# Side-chain preferences of a minibinder against zinc D-Ala-D-Ala carboxypeptidase

The target was zinc D-Ala-D-Ala carboxypeptidase.

Target sequence: MNTAHFKEKEFACKCCGETKPNSELMAVLQLVRLHFNKPVVITSSYRCQKHNKAVGGASKSKHLEGIAADIQVKDIEPMEVYHLLDSIFPNHYGIGSYKTFTHIDVRPTKARW

Starting binder sequence: QKEDYEELIKLALEMLKNGEDEESLKRFFRALKTLDLKEFMEEFRKENPDNPRKQELFEIFMKVMKEQ

Structure prediction before any mutation:
């Protein structure tokens, strides 16, 4: 499903162009867009096995399942995006903060880094 | 802004269509409640109640709004 702010192609594997659209993940990103009222850029989402190996991704990476996205919010620090996600989903999801982006995945458990 | 709320409702309806459970939808509605987004309530009121999927979604939303 495409929305005004998120097209399925933005979640595609950069190596092969394959997508695994996930409405829960898109809804999470729409909440981020709503809160900051700023463009949300998806720098990495679905990764096929070949691409995940090529970029050094873990063998059980949530990017392989199509439920993860690495995002940047225009003019917002990755840690601030992390804190928003952690505050609105305190008991769920994988959320990580990196120097230049924030990782979010819609796993049914809680993980933070 | 208004479009952003419409898009969130469309995504929540897609979650229902895809068989996502009620607890997953409550999670998003609790997030919205934490953000205090009155405009989201107004968007729910726009469409008539003859849409059974939207009615189902609205009932889940109201359960969250009745929580402490």
């Amino acid at each position: 499903m495409n929305t005004a702010h998120f097209k399925e192609k933005e979640f595609a594997c950069k190596c092969c162009g394959e997508t695994k659209p996930n409405s829960e993940l898109m809804a999470v990103l729409q909440l981020v867009r709503l809160h900051f009222n700023k463009p949300v850029v998806i720098t990495s989402s679905y990764r096929c096995q070949k691409h995940n190996k090529a970029v050094g991704g873990a063998s059980k990476s949530k990017h392989l399942e199509g439920i993860a996205a690495d995002i940047q919010v225009k003019d917002i620090e990755p840690m601030e995006v992390y804190h928003l996600l952690d505050s609105i989903f305190p008991n769920h999801y994988g959320i990580g903060s990196y120097k230049t982006f924030t990782h979010i995945d819609v796993r049914p458990t809680k993980a933070r880094w | 802004q208004k479009e952003d709320y419409e898009e969130l409702i469309k995504l929540a309806l897609e979650m229902l269509k895809n068989g996502e459970d009620e607890e997953s939808l409550k999670r998003f509605f609790r997030a919205l409640k934490t953000l205090d987004l009155k405009e989201f309530m107004e968007e729910f009121r726009k469409e008539n109640p003859d849409n059974p999927r939207k009615q189902e979604l609205f009932e889940i939303f109201m359960k969250v709004m009745k929580e402490q």

All structures and effects on binding described here were computed, not measured.

## Helix 2 and the target's aromatic loop

The binder mutation Arg27→Phe likely made a far looser binder than the starting design, which served as the first template. From helix 2, Arg27 had formed a salt bridge with the target's Glu24, lain against its Phe89, His92 and Tyr93, and hydrogen-bonded to Tyr93. The variant could not be placed reliably on the target. A phenyl ring might suit such aromatic neighbours, but it offers neither charge nor hydrogen-bond donors, which probably accounted for the loss.

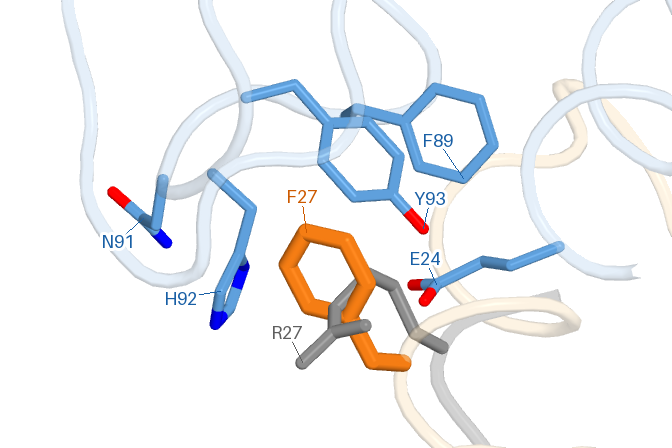
Arg27→Phe overlaid on the template's pose near the target's Glu24, Phe89, His92 and Tyr93, with the old side chain gray, the new one orange and target residues blue. Only one of the repeated predictions is pictured each time, with dashes for its possible hydrogen bonds; the discussion ignores those that don't recur across predictions.

In complex with the target, Phe28→Gln was predicted to enhance affinity greatly. The helix 2 phenylalanine had rested on the target's Glu24, Ala27, Val28, Leu31 and Phe89. Glutamine gave up Glu24 and Val28, kept the others and added a hydrogen bond to the target's Tyr93. This largely apolar site thus appeared to reward a slimmer side chain with a polar tip. The variant became the template.

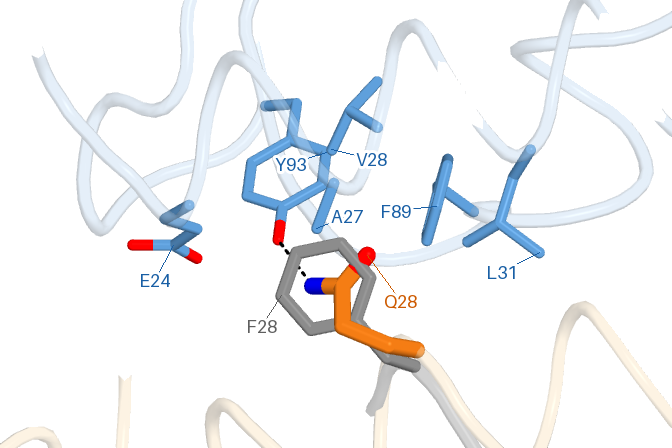
Phe28→Gln among the target's Ala27, Val28, Leu31, Phe89 and Tyr93.

## Helix 1 and the loops flanking helix 2

The Tyr5→Asn + Leu8→Val + Leu11→Phe variant was expected to bind much less tightly than the template. Along helix 1, Tyr5 had touched the target's Leu34, Leu8 its Ala27, Gln30, Leu31 and Leu34, and Leu11 a patch that included its Met1, Met26 and Ala27. No dependable complex emerged. Shortening two side chains while enlarging another may have spoiled the fit of this helical face.

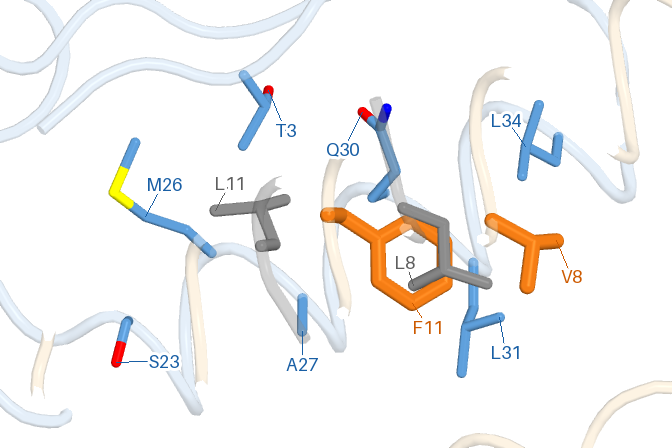
Leu11→Phe and Leu8→Val opposite the target's Met26, Ala27, Gln30 and Leu31.

Tyr5→Leu + Glu7→Pro + Leu32→Gln gave a far worse binder in the prediction, with no settled position on the target. Glu7 had hydrogen-bonded to the backbone of the target's Ala4, while Tyr5 and Leu32 had covered its Leu34 and Leu31, respectively. Proline could have distorted helix 1, and glutamine put a polar group where an apolar contact had been, but these effects could not be separated.

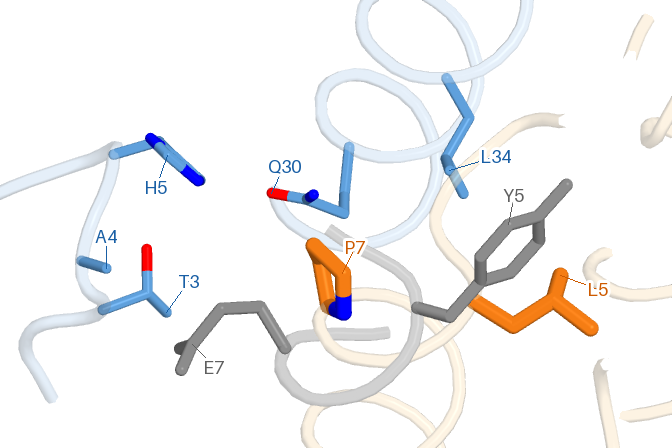
Glu7→Pro and Tyr5→Leu overlaid on the template's pose near the target's Ala4, His5 and Leu34.

Tyr5→Phe + Glu14→Gln + Leu35→Phe, when placed in the template, shifted predicted binding favorably. Phe5 retained the contact with the target's Leu34, suggesting that the hydroxyl was dispensable, and Gln14 stayed on its Met1 but left Ser23. In the loop after helix 2, Leu35 had reached the target's Leu34 and His35, whereas Phe35 also reached its Leu31 and Ile88. That broader apolar coverage was a plausible, though unisolated, source of the gain. All three mutations were carried forward.

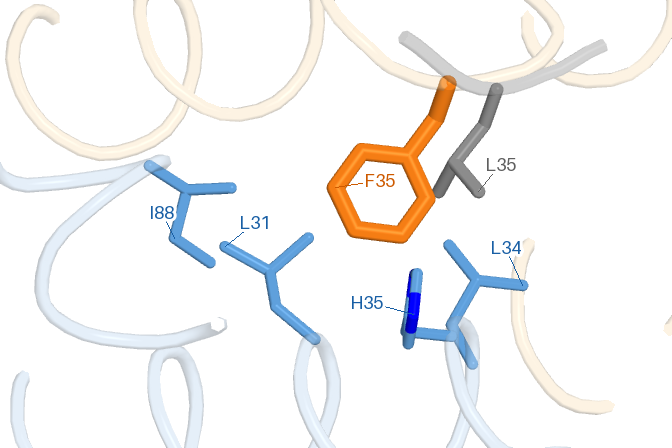
Leu35→Phe beside the target's Leu31, Leu34, His35 and Ile88.

The binder bearing Gln1→Met + Met15→His + Gln28→Met was predicted to underperform the template by a wide margin. At the binder's N terminus, a hydrogen bond to the backbone of the target's Leu34 gave way to simple packing. His15 hydrogen-bonded to the target's Ser23 but abandoned its Glu24. Met28 lay on the target's Glu24, Ala27 and Leu31, losing both Phe89 and the bond to Tyr93. The result was consistent with a preference for an amide at position 28.

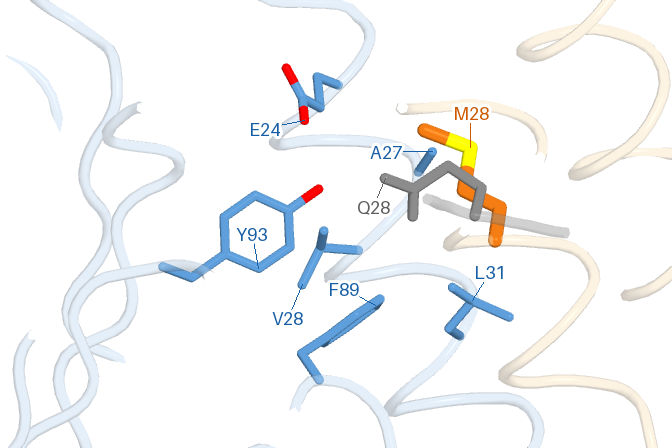
Gln28→Met near the target's Glu24, Ala27, Leu31, Phe89 and Tyr93.

Leu8→Met + Leu11→Ile + Glu20→Lys likely made the binder tighter. The flexible Met8 kept leucine's contacts and extended to the target's Leu34, while Ile11 covered the same residues as its predecessor. In the loop between helices 1 and 2, Glu20 had only grazed the target's Ser23 and Glu24, but Lys20 formed a salt bridge with Glu24. Better packing and complementary charge may both have contributed, and this variant became the template.

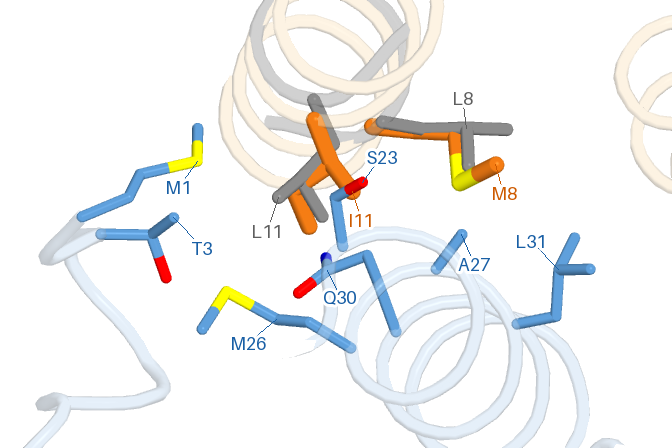
Leu11→Ile and Leu8→Met against the target's Met1, Met26, Ala27, Gln30 and Leu31.

## The polar contacts around the target's His5 and Glu24

For the binder in complex with the target, Asp4→Glu + Glu7→Val + Gln28→Lys was computed to reduce affinity sharply, and the binding mode became uncertain. Asp4, early in helix 1, had hydrogen-bonded to the target's His5 and paired with its Arg33. Glutamate preserved that charge, but valine could not replace the hydrogen bond from Glu7 to the target's Ala4. Lysine, moreover, would bring a charge into the mostly apolar surroundings of Gln28. Either could have been costly.

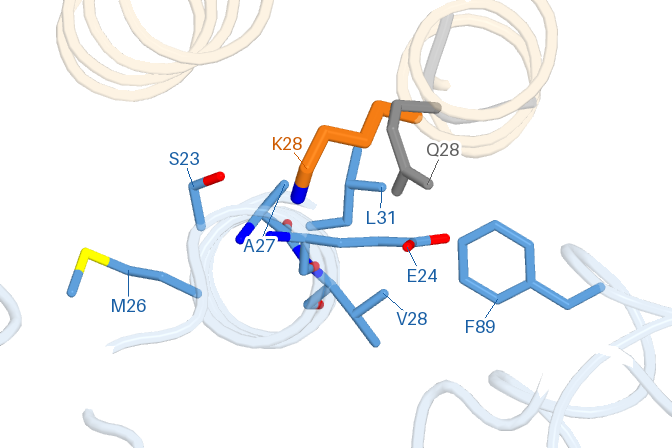
Gln28→Lys overlaid on the template's pose near the target's Ala27, Val28, Leu31 and Phe89.

The Asp4→Glu + Lys10→Arg + Lys20→Glu + Phe35→His variant was expected to bind far more weakly than the template. Glu4 kept the interactions of aspartate and added a side-chain hydrogen bond to the target's Gln30, and Arg10, like lysine, only brushed its Met1. The likelier damage lay in the loops. Glu20 replaced the salt bridge to the target's Glu24 with like charges in proximity, and the binder's new His35 made no lasting contact where phenylalanine had covered the target's Leu34 and His35.

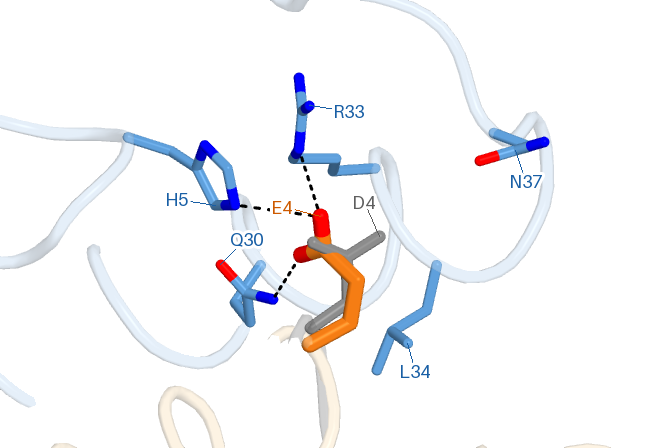
Asp4→Glu beside the target's His5, Gln30, Arg33 and Leu34.

Glu7→Leu + Ser24→Phe + Phe35→Trp yielded a much worse predicted binder, without a credible docked arrangement. Leucine removed the side-chain bond to the backbone of the target's Ala4. Ser24, in helix 2, had scarcely met the target's Glu24, so a ring there may have crowded the nearby salt bridges. Tryptophan may likewise have been too large for the site on the target's Leu34 and His35.

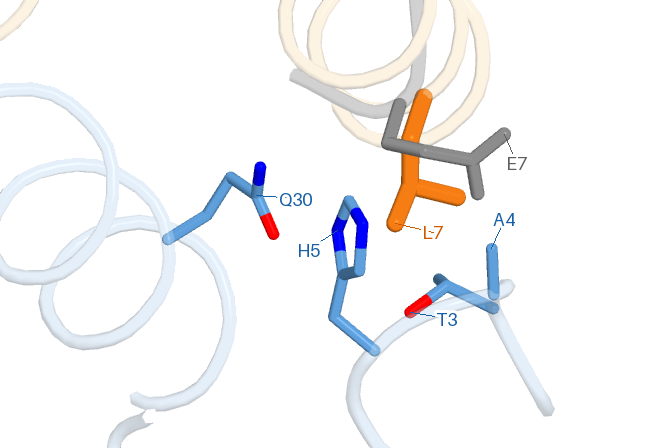
Glu7→Leu overlaid on the template's pose near the target's Thr3, Ala4 and His5.

Introduced into the template, Asp4→Tyr + Met8→Leu + Met15→Asn shifted computed binding very unfavorably and left the complex poorly defined. Tyrosine removed the charge that had paired with the target's Arg33, and asparagine shortened a side chain that had rested on its Ser23 and Glu24. Leucine had occupied position 8 in earlier templates, so it seemed the least likely cause.

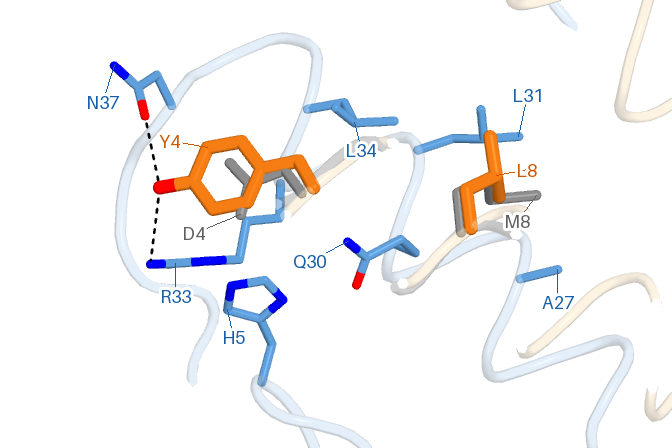
Asp4→Tyr and Met8→Leu near the target's His5, Gln30, Leu31, Arg33 and Leu34.

The binder bearing Glu7→Asn + Arg27→Phe + Ala31→Thr fell far short of the template in the prediction and found no convincing pose. Glu7 had bonded to the target's Ala4, and Ala31 had sat against its Leu31, Ile88 and Phe89, perhaps leaving little room for a branched residue. Arg27, by then hydrogen-bonded to both His92 and Tyr93 of the target, had already proved sensitive to phenylalanine, so that mutation alone may have sufficed.

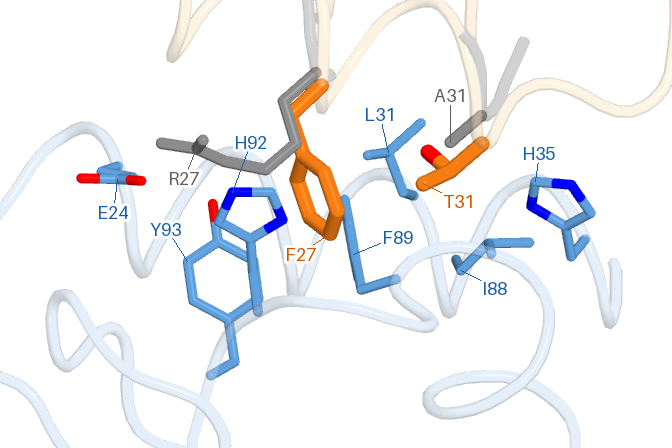
Arg27→Phe and Ala31→Thr overlaid on the template's pose near the target's Glu24, Ile88, Phe89, His92 and Tyr93.

Glu7→Asp likely left the binder neither tighter nor looser. The shorter acid kept the hydrogen bond to the backbone of the target's Ala4, and packed on its Thr3 instead of Ala4 and His5. The binder's Lys10 also gained contacts with the target's Met1 and the backbone of Asn2, without evident net benefit. Either carboxylate appeared adequate, and the template was unchanged.

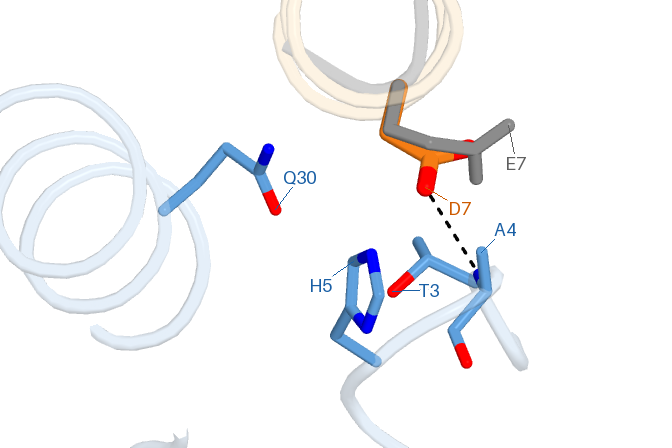
Glu7→Asp beside the target's Thr3, Ala4 and His5.

## The apolar patch and its rim

Asp4→Ser + Phe5→Gln + Leu32→Gly was predicted to be a strongly affinity-reducing change, and the binder's placement was unresolved. Serine could not reproduce the salt bridge to the target's Arg33. Glutamine and glycine withdrew apolar cover from its Leu34 and Leu31, and glycine may also have weakened helix 2. No one loss could be singled out.

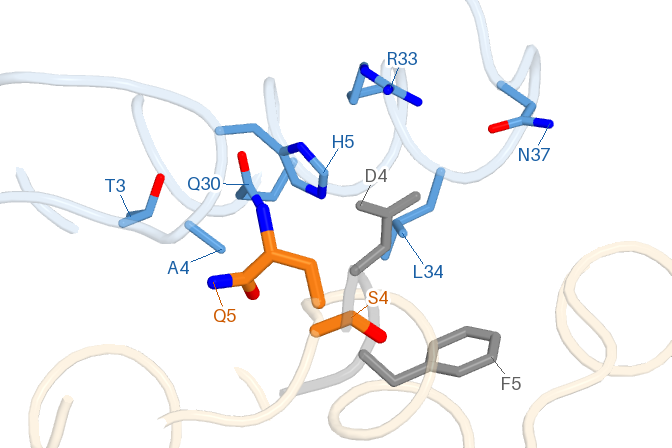
Asp4→Ser and Phe5→Gln near the target's His5, Arg33 and Leu34.

The Gln1→Asn + Glu7→Asp + Ala31→Gly + Pro49→Arg variant was expected to bind more tightly than the template. Asp7 behaved as it had alone, and Lys10 again reached the target's Met1 and Asn2. Gly31 kept a backbone hydrogen bond to the target's His35 but lost alanine's packing on its Leu31, Ile88 and Phe89. Positions 1 and 49 made no persistent target contact before or after. The contacts did not explain the gain, and all four mutations entered the template.

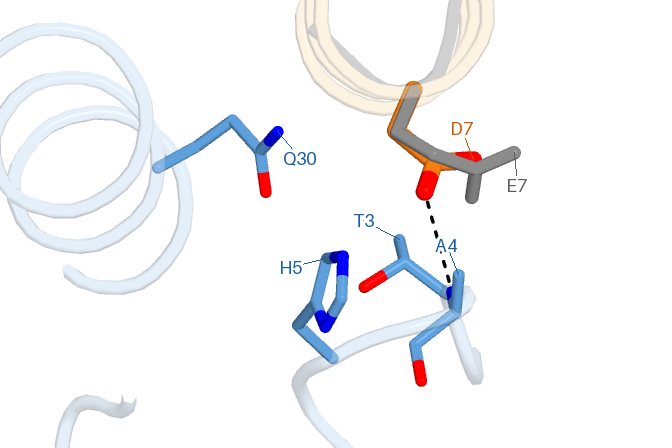
Glu7→Asp near the target's Thr3, Ala4, His5 and Gln30.

Met8→Gln + Lys10→Leu + Gln14→Glu + Leu32→Met produced a far poorer binder by computation, with no trustworthy complex. Glutamine made polar a side chain that had spanned the target's Ala27, Leu31 and Leu34, and leucine could not donate lysine's hydrogen bond to its Asn2. These seemed greater disruptions than restoring the original Glu14 beside the target's Met1 or placing methionine on its Leu31.

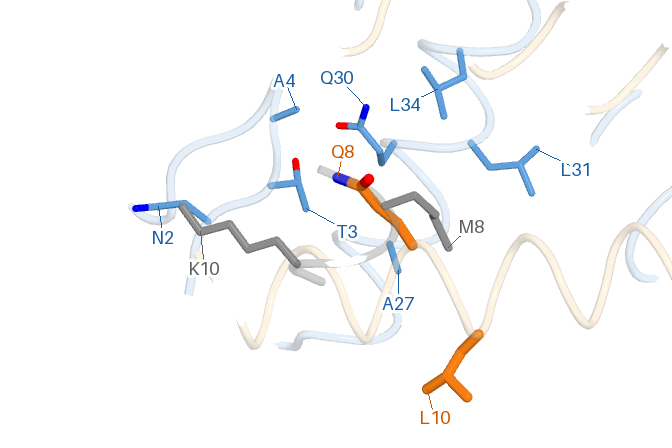
Met8→Gln and Lys10→Leu near the target's Asn2, Ala27, Leu31 and Leu34.

Arg27→Lys, placed alone in the template, shifted predicted binding steeply for the worse, and no secure pose remained. Lysine retained the charge needed to pair with the target's Glu24, so charge was apparently insufficient. Arginine's flat guanidinium group can lie against rings while donating several hydrogen bonds, as suited the target's Phe89, His92 and Tyr93. Neither lysine nor phenylalanine combines those abilities.

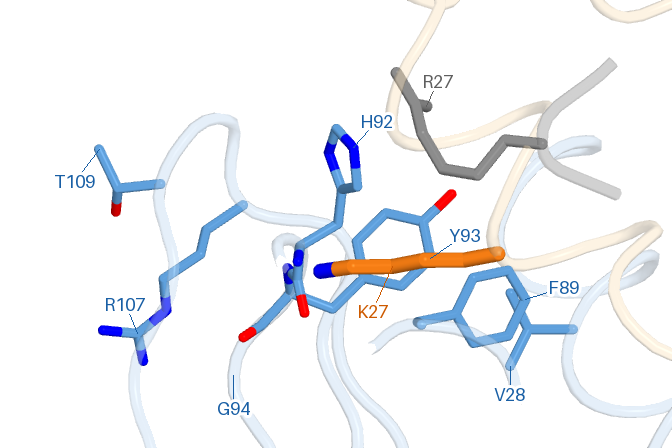
Arg27→Lys overlaid on the template's pose near the target's Phe89, His92 and Tyr93.

The binder bearing Asp7→Asn + Leu32→Met + Thr34→Glu + Phe35→Trp was computed to underperform the template severely, its orientation left in doubt. Asparagine may have been a weaker acceptor than aspartate for the backbone of the target's Ala4. The other mutations reshaped the end of helix 2 and the following loop, where Leu32 met the target's Leu31, Thr34 skimmed its His35, and Phe35 covered its Leu34 and His35. Their separate costs were unknown.

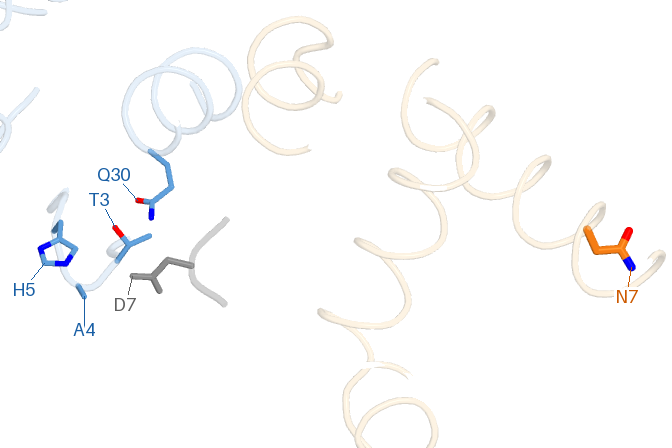
Asp7→Asn overlaid on the template's pose near the target's Thr3, Ala4 and His5.

Glu3→Gln + Lys10→Arg + Lys26→Met likely made the binder far looser, and no well-supported complex was found. Glu3 had touched the target's Ala4, Lys10 had engaged its Met1 and Asn2, and Lys26 had no stable target contact. Arginine may have fitted poorly at position 10, but the contacts did not account for so large an effect.

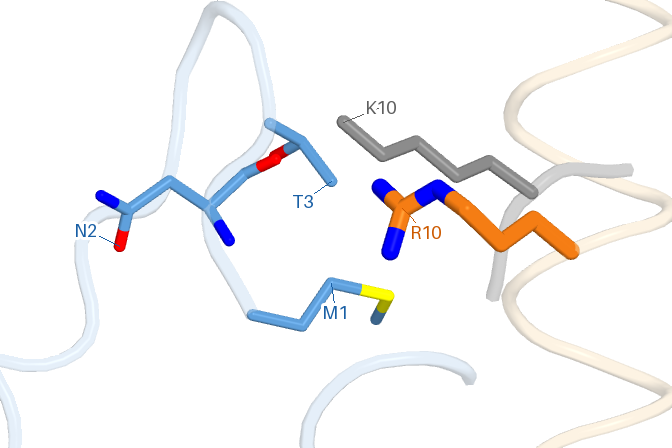
Lys10→Arg overlaid on the template's pose near the target's Met1, Asn2 and Thr3.

## What the target wants from a binder

The best design was the template established by Gln1→Asn + Glu7→Asp + Ala31→Gly + Pro49→Arg. It also carried Phe5, Met8, Ile11, Gln14, Lys20, Gln28 and Phe35 from earlier variants. It was predicted to bind far better than the starting design, with a confidently modelled interface.

Final binder sequence: NKEDFEDMIKIALQMLKNGKDEESLKRQFRGLKTFDLKEFMEEFRKENRDNPRKQELFEIFMKVMKEQ

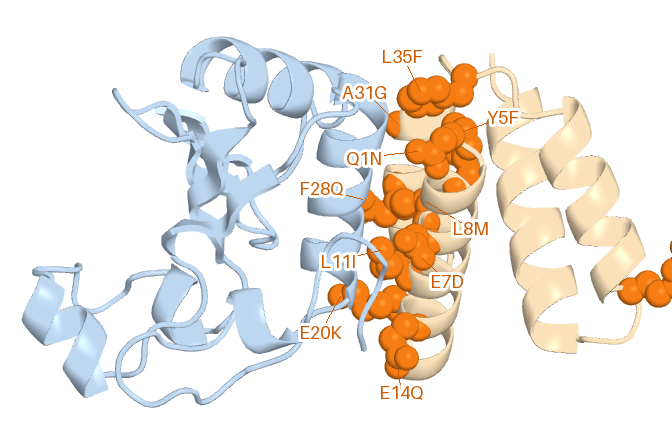
The final complex, with the target pale blue, the binder pale orange and side chains that differ from the start shown as orange spheres.

The clearest preferences, supported by single mutations, lay in helix 2. The predictions favored arginine at binder position 27, linking the target's Glu24 to its His92 and Tyr93, and a neutral amide at position 28, hydrogen-bonded to Tyr93.

Evidence elsewhere came mostly from combined mutations and was less certain. The predictions favored apolar side chains over the target's helical surface: Phe5, Met8, Ile11, Met15, Leu32 and Phe35 of the binder. Around these, they favored an acid at position 4 for the target's His5 and Arg33, either acid at 7 for its Ala4 backbone, and lysines at 10 and 20 for its Asn2 backbone and Glu24. Position 31 accommodated alanine or glycine.

The predictions argued against replacing the binder's Arg27, even with lysine. More tentatively, they disfavored an acid facing the target's Glu24, polar residues over its Leu31 and Leu34, loss of the binder's carboxylates at 4 and 7, and added bulk at binder positions 11, 24, 31 and 35 beyond that of the final design.